Researcher: The target is an antitoxin Xre/MbcA/ParS-like toxin-binding domain-containing protein from Actinomycetota, possibly one domain of it: MTPAPPPPEGRLLVGPFLTEREFERRVHAPRGSVRDHAFLLRIDGLLSLEPVYPVFQLDGDVVRADMAWLVTLLKKTMSDLDACDWVYRHSDSLAGLTPIEWLNRSLSLEEAARAIPHG

The starting nanobody, numbered sequentially: DVQLVESGGGLVHPGGSLRLSCAASGRTFSRLAMGWFRQAPGKDREFVAAISWSGRSTYYADSVQGRFTISRDNDKNSVYLQMNSLKPEDTAVYYCAASEFGGILRYEEDYDYWGRGTQVTVSS

A model of the two together, with the target as the first chain:
């Protein structure tokens, strides 16, 4: 009997993560209002039975404007899960930096957008 | 559907004050975050100030911090921008915007509803 092949390499999912209610409280949003926005990343069903939201998209208690802009573009071509992964992978187009390092250094948003894979 | 109507713009001397108002209609105002943006001639529209749905949280652009105050009155379905110590560089069309997210957002493309704008001119 041939053993099953190893699972494929997983995605990079970088925390911390907040539950929906924790996220709502953090950003001062009403209950139920943070779902399904094009500018936000949410992970469903993988890390928890309830949705969770990565903290890297926040600056304190507000949504990062740079990340929200980039996420809107990412979600036109990929899932939230794939976008969470991409943000933490090194990119030759970004001089070997990850997209999150690029944004944290306040480098060009347009250049980050050009690094997005085309579907 | 939400409609937003700005008022209170006008001509004022440097150092003066104006109070802008934005009246909302249609949807329940009390769940919306509100923001003010402005656009000077030949420039991109820029963020000015925002207030969360509950009024608990406010955020200001660096250029207006300490001079402008955003507030809201849920009974009147209105948001206000008190502008003090006005400078010629504050001259712009001011736009009211609303977001169903309810929290603070600083990027204009993330706002769902927009007013037509009101002109503010600061001139000697």
């Amino acid at each position: 009997m041939t053993p099953a092949p190893p699972p494929p390499e997983g995605r990079l999912l970088v925390g911390p993560f907040l539950t929906e209610r924790e996220f709502e409280r953090r950003v001062h949003a009403p209950r139920g209002s943070v779902r399904d926005h094009a500018f936000l990343l949410r992970i469903d069903g993988l890390l928890s039975l309830e949705p969770v939201y990565p903290v890297f998209q926040l600056d304190g208690d507000v949504v990062r404007a740079d990340m929200a802009w980039l996420v809107t573009l990412l979600k036109k071509t990929m899932s939230d899960l794939d976008a969470c992964d991409w943000v933490y992978r090194h990119s030759d187009s970004l001089a070997g930096l990850t997209p999150i390092e690029w944004l944290n250094r306040s480098l060009s948003l347009e250049e980050a957008a050009r690094a997005i894979p085309h579907g | 559907d939400v409609q937003l109507v700005e008022s209170g713009g006008g001509l004022v001397h440097p150092g003066g004050s104006l109070r802008l108002s934005c009246a909302a209609s249609g949807r329940t105002f009390s769940r919306l975050a509100m923001g003010w943006f402005r656009q000077a001639p030949g420039k991109d529209r820029e963020f000015v100030a925002a207030i969360s749905w509950s009024g608990r949280s406010t955020y200001y652009a660096d250029s207006v911090q300490g001079r402008f105050t955003i507030s809201r009155d849920n009974d009147k379905n209105s948001v206000y921008l008190q502008m003090n110590s006005l400078k010629p560089e504050d001259t712009a069309v001011y736009y009211c915007a609303a977001s169903e997210f309810g929290g603070i957002l600083r990027y204009e493309e993330d706002y769902d509803y927009w007013g037509r704008g009101t002109q503010v001119t600061v001139s000697s």

Modeller: All structures and effects here come from comparing predicted interfaces, not from measurement.

Researcher: What does p.Ser57Arg/p.Ile104Val/p.Asp110Pro do to the starting nanobody?

Modeller: The modelled interface improves, and this becomes the reference. In CDR2, Arg57 keeps serine's contact with target His28 and reaches far enough for a salt bridge with target Asp61. In CDR3, the smaller Val104 only grazes target Val62, while Pro110 replaces a charge against target Phe39. The salt bridge plausibly helps, but no replacement is isolated.

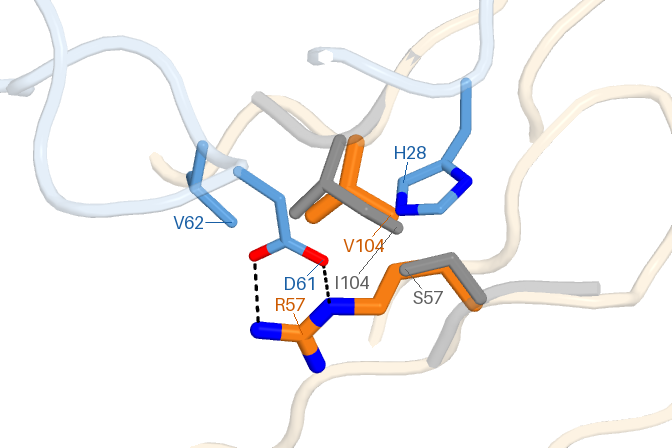
Replacements p.Ser57Arg/p.Ile104Val near target His28, Asp61 and Val62, with old side chains gray, new ones orange and the target's blue. Here and below, any dashes link polar atoms that lie close in one sampled model; some don't hold up in repeat predictions, and the text doesn't count them.

Researcher: How about p.Tyr107Arg/p.Pro110Arg in CDR3?

Modeller: A large predicted loss. Tyr107 rests on Ala65, Ala68 and Trp69 of a target helix, whereas Arg107 finds no stable partner. Arg110 moves from target Phe39 to Trp69, and the nanobody shifts. Two new charges may suit this nonpolar surface poorly.

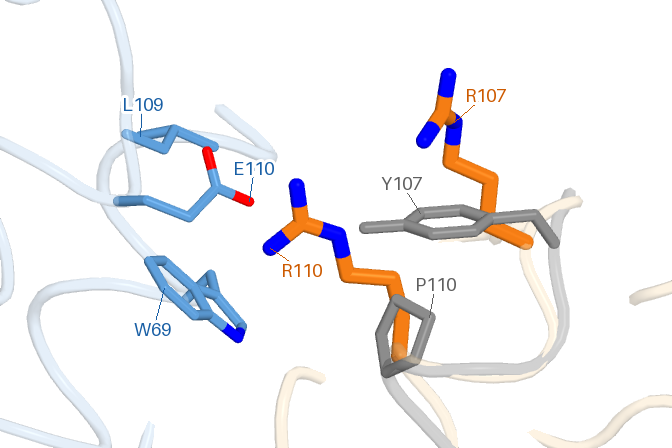
Replacements p.Tyr107Arg/p.Pro110Arg with target Trp69, Leu109 and Glu110, the old binder overlaid on the new pose.

Researcher: And p.Glu100Tyr/p.Tyr107Lys/p.Pro110Tyr, all in CDR3?

Modeller: These are predicted to impair binding severely, and the nanobody cannot be placed reliably. Glu100 only brushes target Ser33 and His37, so disturbing the firmer contacts of Tyr107 and Pro110 may matter more.

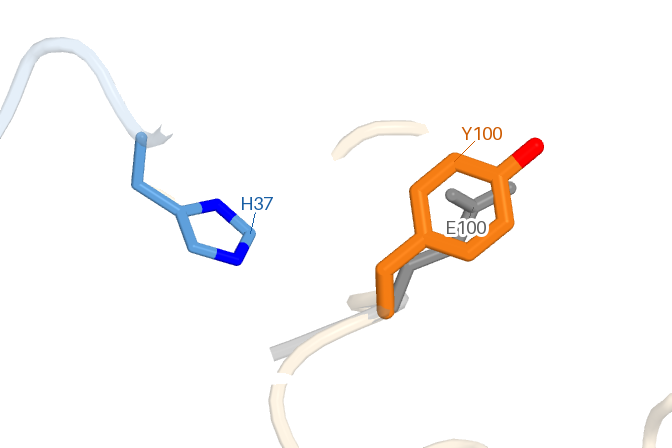
Replacement p.Glu100Tyr near target His37, overlaid on the earlier pose.

Researcher: What follows from p.Arg57Ile/p.Arg106Asn/p.Pro110Leu?

Modeller: The modelled interface deteriorates. Ile57 still meets target His28 but cannot form the salt bridge to Asp61. In CDR3, Asn106 loosens arginine's contact with target Val62. Leu110 adds target Ala68, apparently too little compensation.

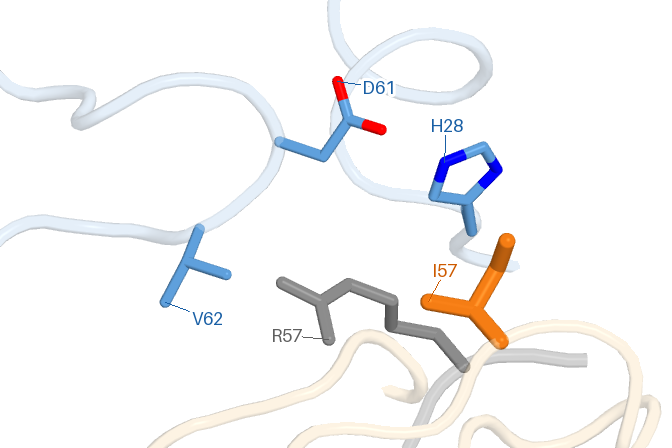
Replacement p.Arg57Ile beside target His28, Asp61 and Val62.

Researcher: What about p.Gly103Ala/p.Tyr107Leu?

Modeller: They are expected to hurt badly, leaving no dependable placement. Gly103 in CDR3 skims target Val27, His28 and Ala29, where a methyl group might restrict the loop. Leucine also lacks the flat ring that Tyr107 lays on the target helix. Either could be responsible.

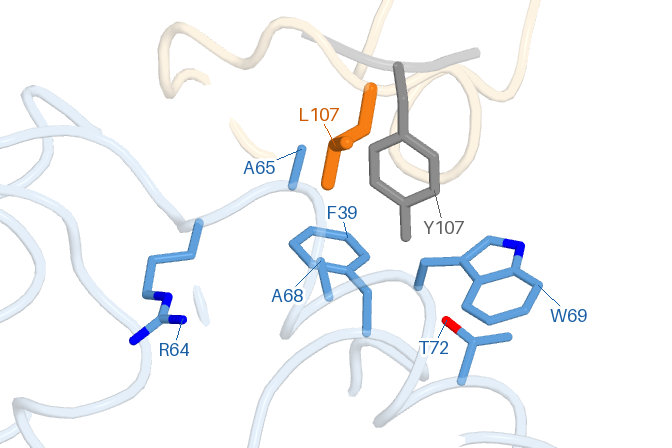
Replacement p.Tyr107Leu near target Ala65, Ala68 and Trp69, overlaid on the earlier pose.

Researcher: How does p.Phe101Tyr/p.Tyr107Asp fare?

Modeller: The predicted loss is large. Phe101 in CDR3 sits among target Phe23, Val27, Val34, His37, Phe39, Leu40 and Val63, with its backbone hydrogen-bonded to target Ser33. Tyr101 keeps that bond but loses Phe23, Leu40 and Val63, perhaps because its hydroxyl is hard to bury in this greasy pocket. Short, charged Asp107 retains only target Ala65.

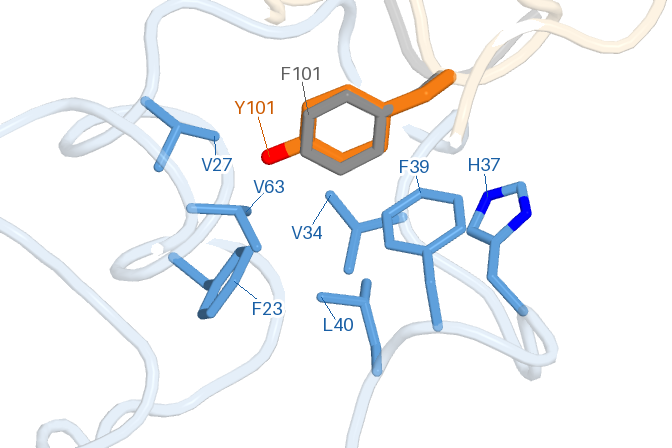
Replacement p.Phe101Tyr among target Phe23, Val27, Leu40 and Val63.

Researcher: And p.Phe29Asp/p.Phe101Tyr/p.Tyr107Asp?

Modeller: Again far below the reference in predicted binding, now without a trustworthy placement. Phe29 in CDR1 has no lasting target contact, so aspartate could act by unsettling its own loop, though the other two replacements already fare badly without it.

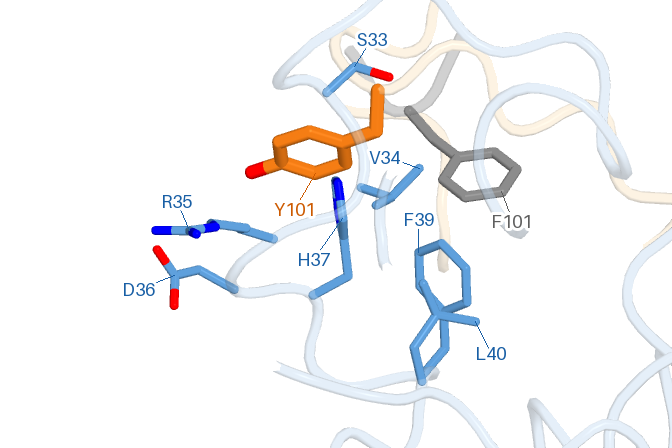
Replacement p.Phe101Tyr near target Val34, His37 and Phe39, overlaid on the earlier pose.

Researcher: What comes of p.Ser52Asn/p.Glu100Arg/p.Tyr107Phe?

Modeller: A predicted gain, making this the reference. In CDR2, Ser52 hardly reaches target His28, but the longer Asn52 hydrogen-bonds to its backbone. Binder Tyr59 gains a hydrogen bond to target Asp61 and contact with Val62. Arg100 stays peripheral, and Phe107 keeps target Ala65 and Ala68 while losing Trp69. The added hydrogen bonds may explain the gain.

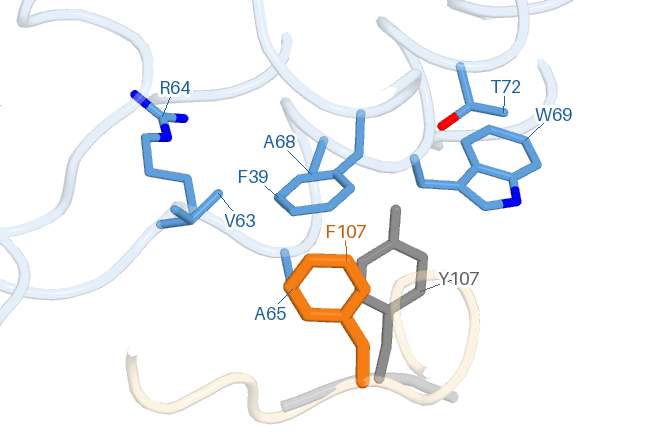
Replacement p.Tyr107Phe beside target Ala65, Ala68 and Trp69.

Researcher: How about p.Arg31Pro/p.Phe101Tyr/p.Pro110Leu?

Modeller: These are predicted to diminish binding sharply. The binder's Arg31, in CDR1, lies against target Pro30 and hydrogen-bonds to the backbone of the target's own Arg31. Proline, with no donor, loses the bond and most of the contact. Tyr101 again misses target Phe23, and Leu110 gains target Ala68 as binder Phe107 loses it.

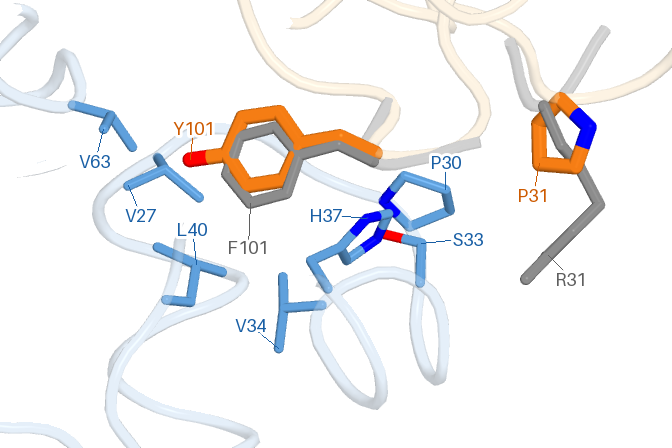
Replacements p.Phe101Tyr/p.Arg31Pro with target Val27, Pro30, Val34 and Leu40.

Researcher: And p.Asn52Ile/p.Gly103Ala?

Modeller: The modelled interface deteriorates greatly. Isoleucine's nonpolar side chain cannot reproduce the hydrogen bond from Asn52 to target His28. Ala103 presses more closely on target Val27 and Ala29 than glycine does, but that could mean crowding rather than better fit.

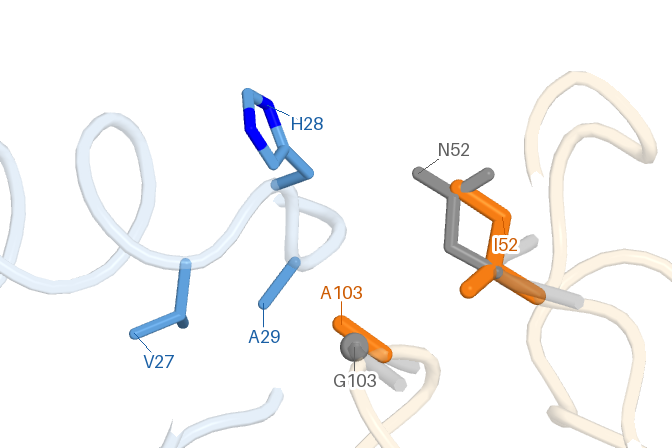
Replacements p.Gly103Ala/p.Asn52Ile beside target Val27, His28 and Ala29.

Researcher: What does p.Arg57His/p.Gly102Tyr do?

Modeller: It is expected to hurt greatly, and the binding position becomes uncertain. Histidine is shorter than arginine and mostly neutral, a poor partner for target Asp61. Gly102 in CDR3 passes close to target His28, Ala29, Pro30 and Ser33, probably leaving little room for a ring.

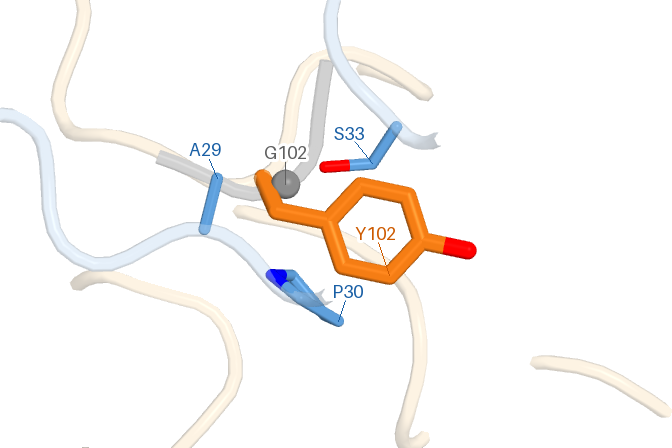
Replacement p.Gly102Tyr near target Ala29, Pro30 and Ser33.

Researcher: And p.Gly103Ala/p.Leu105Phe/p.Pro110Thr within CDR3?

Modeller: A predicted loss. Phe105 keeps leucine's contacts with target Phe39 and Val63 and adds Arg64, Ala65 and Ala68. Ala103 meets target Val27, and Thr110 stays on Phe39. However, binder Tyr59 loses target Asp61 and Val62, and Phe107 trades Ala65 for Trp69. Extra bulk may gain contacts locally while displacing others.

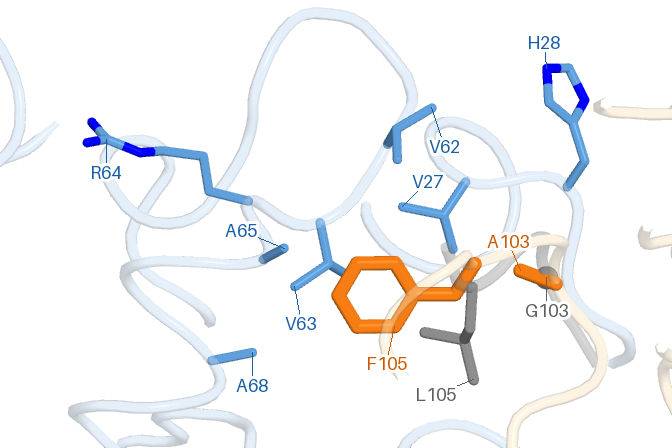
Replacements p.Leu105Phe/p.Gly103Ala with target Val27, Val63, Ala65 and Ala68.

Researcher: What about p.Phe107Arg/p.Glu108Pro?

Modeller: The pair is predicted to boost binding and becomes the reference. Arg107 keeps target Ala65 and exchanges Ala68 for Trp69, whose ring can accommodate a positive charge. Binder Arg106 gains a hydrogen bond to the backbone of target Val63, and binder Glu109 reaches Trp69. Pro108, like the glutamate, makes no steady contact but may stiffen CDR3. Arg107 found no partner in the round with Arg110, so its value seems to depend on its neighbours.

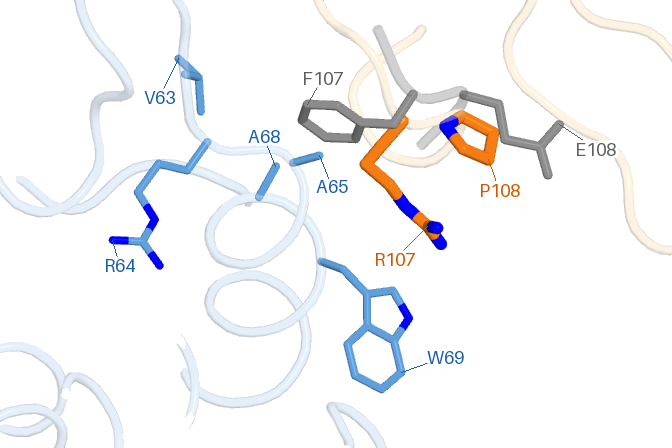
Replacements p.Phe107Arg/p.Glu108Pro near target Val63, Ala65 and Trp69.

Researcher: How does p.Arg100Asp/p.Phe101Glu fare?

Modeller: It is predicted to impair binding heavily, with no reliable placement. Arg100 only skirts target Ser33 and His37, so the likelier cause is replacing Phe101 with a charge that is costly to bury in the hydrophobic pocket.

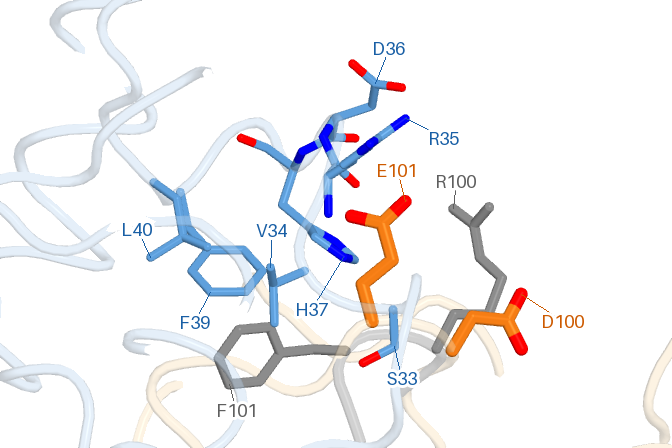
Replacements p.Phe101Glu/p.Arg100Asp near target Ser33, His37 and Phe39, overlaid on the earlier pose.

Researcher: And p.Arg31Glu/p.Trp53Arg/p.Gly103Pro?

Modeller: A large predicted loss, leaving the placement unresolved. Trp53 in CDR2 covers target Ala29 and Pro30 and hydrogen-bonds to the His28 backbone, a fit arginine may not reproduce. Glu31 lacks arginine's side-chain donors, and Pro103 restricts the backbone. All three face the same target loop, and their effects cannot be separated.

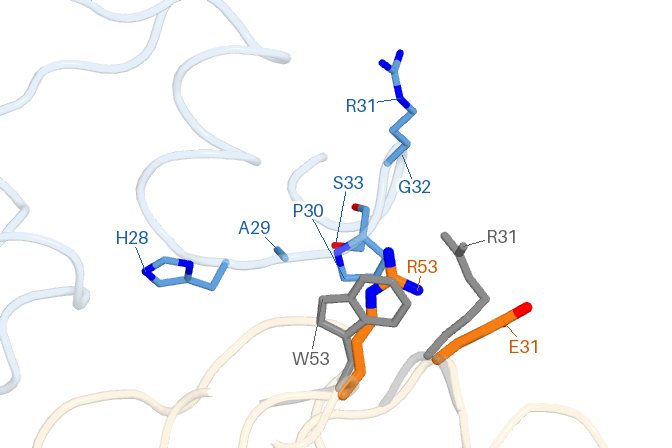
Replacements p.Trp53Arg/p.Arg31Glu near target His28, Pro30 and Arg31, overlaid on the earlier pose.

Researcher: What of p.Phe101Leu/p.Gly102Leu/p.Leu105Glu?

Modeller: The modelled interface deteriorates severely, and no placement is convincing. Leu101 would probably underfill the pocket, Leu102 adds bulk beside target Ala29 and Pro30, and Glu105 puts a charge where leucine meets target Phe39 and Val63.

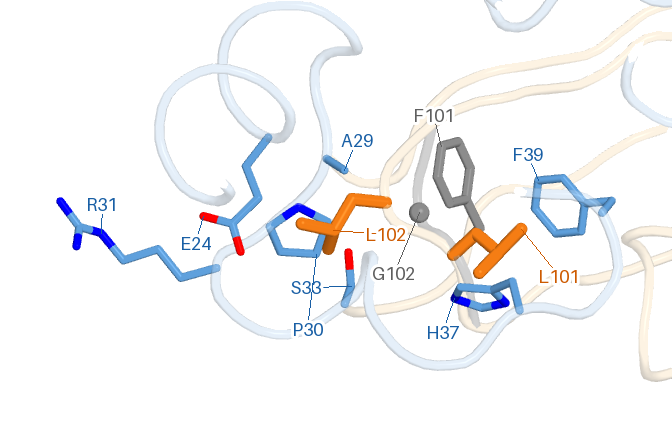
Replacements p.Phe101Leu/p.Gly102Leu near target Pro30, His37 and Phe39, overlaid on the earlier pose.

Researcher: Which design is best overall?

Modeller: The reference carrying p.Ser52Asn/p.Ser57Arg/p.Glu100Arg/p.Ile104Val/p.Tyr107Arg/p.Glu108Pro/p.Asp110Pro, with a confident model and a large predicted gain over the start: DVQLVESGGGLVHPGGSLRLSCAASGRTFSRLAMGWFRQAPGKDREFVAAINWSGRRTYYADSVQGRFTISRDNDKNSVYLQMNSLKPEDTAVYYCAASRFGGVLRRPEPYDYWGRGTQVTVSS

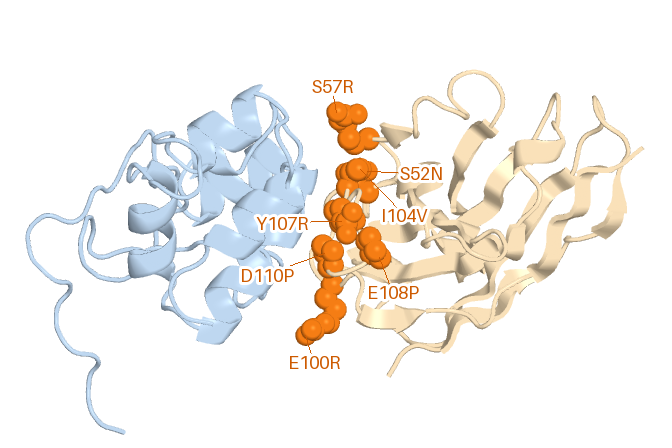
The final complex, with the target pale blue, the binder pale orange and changed side chains as orange spheres.

Researcher: What does this target want from a binder?

Modeller: The predictions favor Phe101 in the target's hydrophobic pocket, supported by Leu105 and Pro110 on target Phe39. Along the target loop from His28 to Arg31, they favor backbone hydrogen bonds from binder Arg31, Asn52 and Trp53, with glycines at 102 and 103. Long, positive Arg57 and Arg106 pair with target Asp61 and Asp59, respectively, while Tyr59 and Val104 cover target Val62. Against the target helix, position 107 takes an aromatic ring, or arginine alongside Pro108.

They disfavor polar or charged groups at 101, bulk at 102 and 103, and giving up the polar contacts at 31, 52 and 57. Every round combines replacements, so these preferences for single positions remain inferences.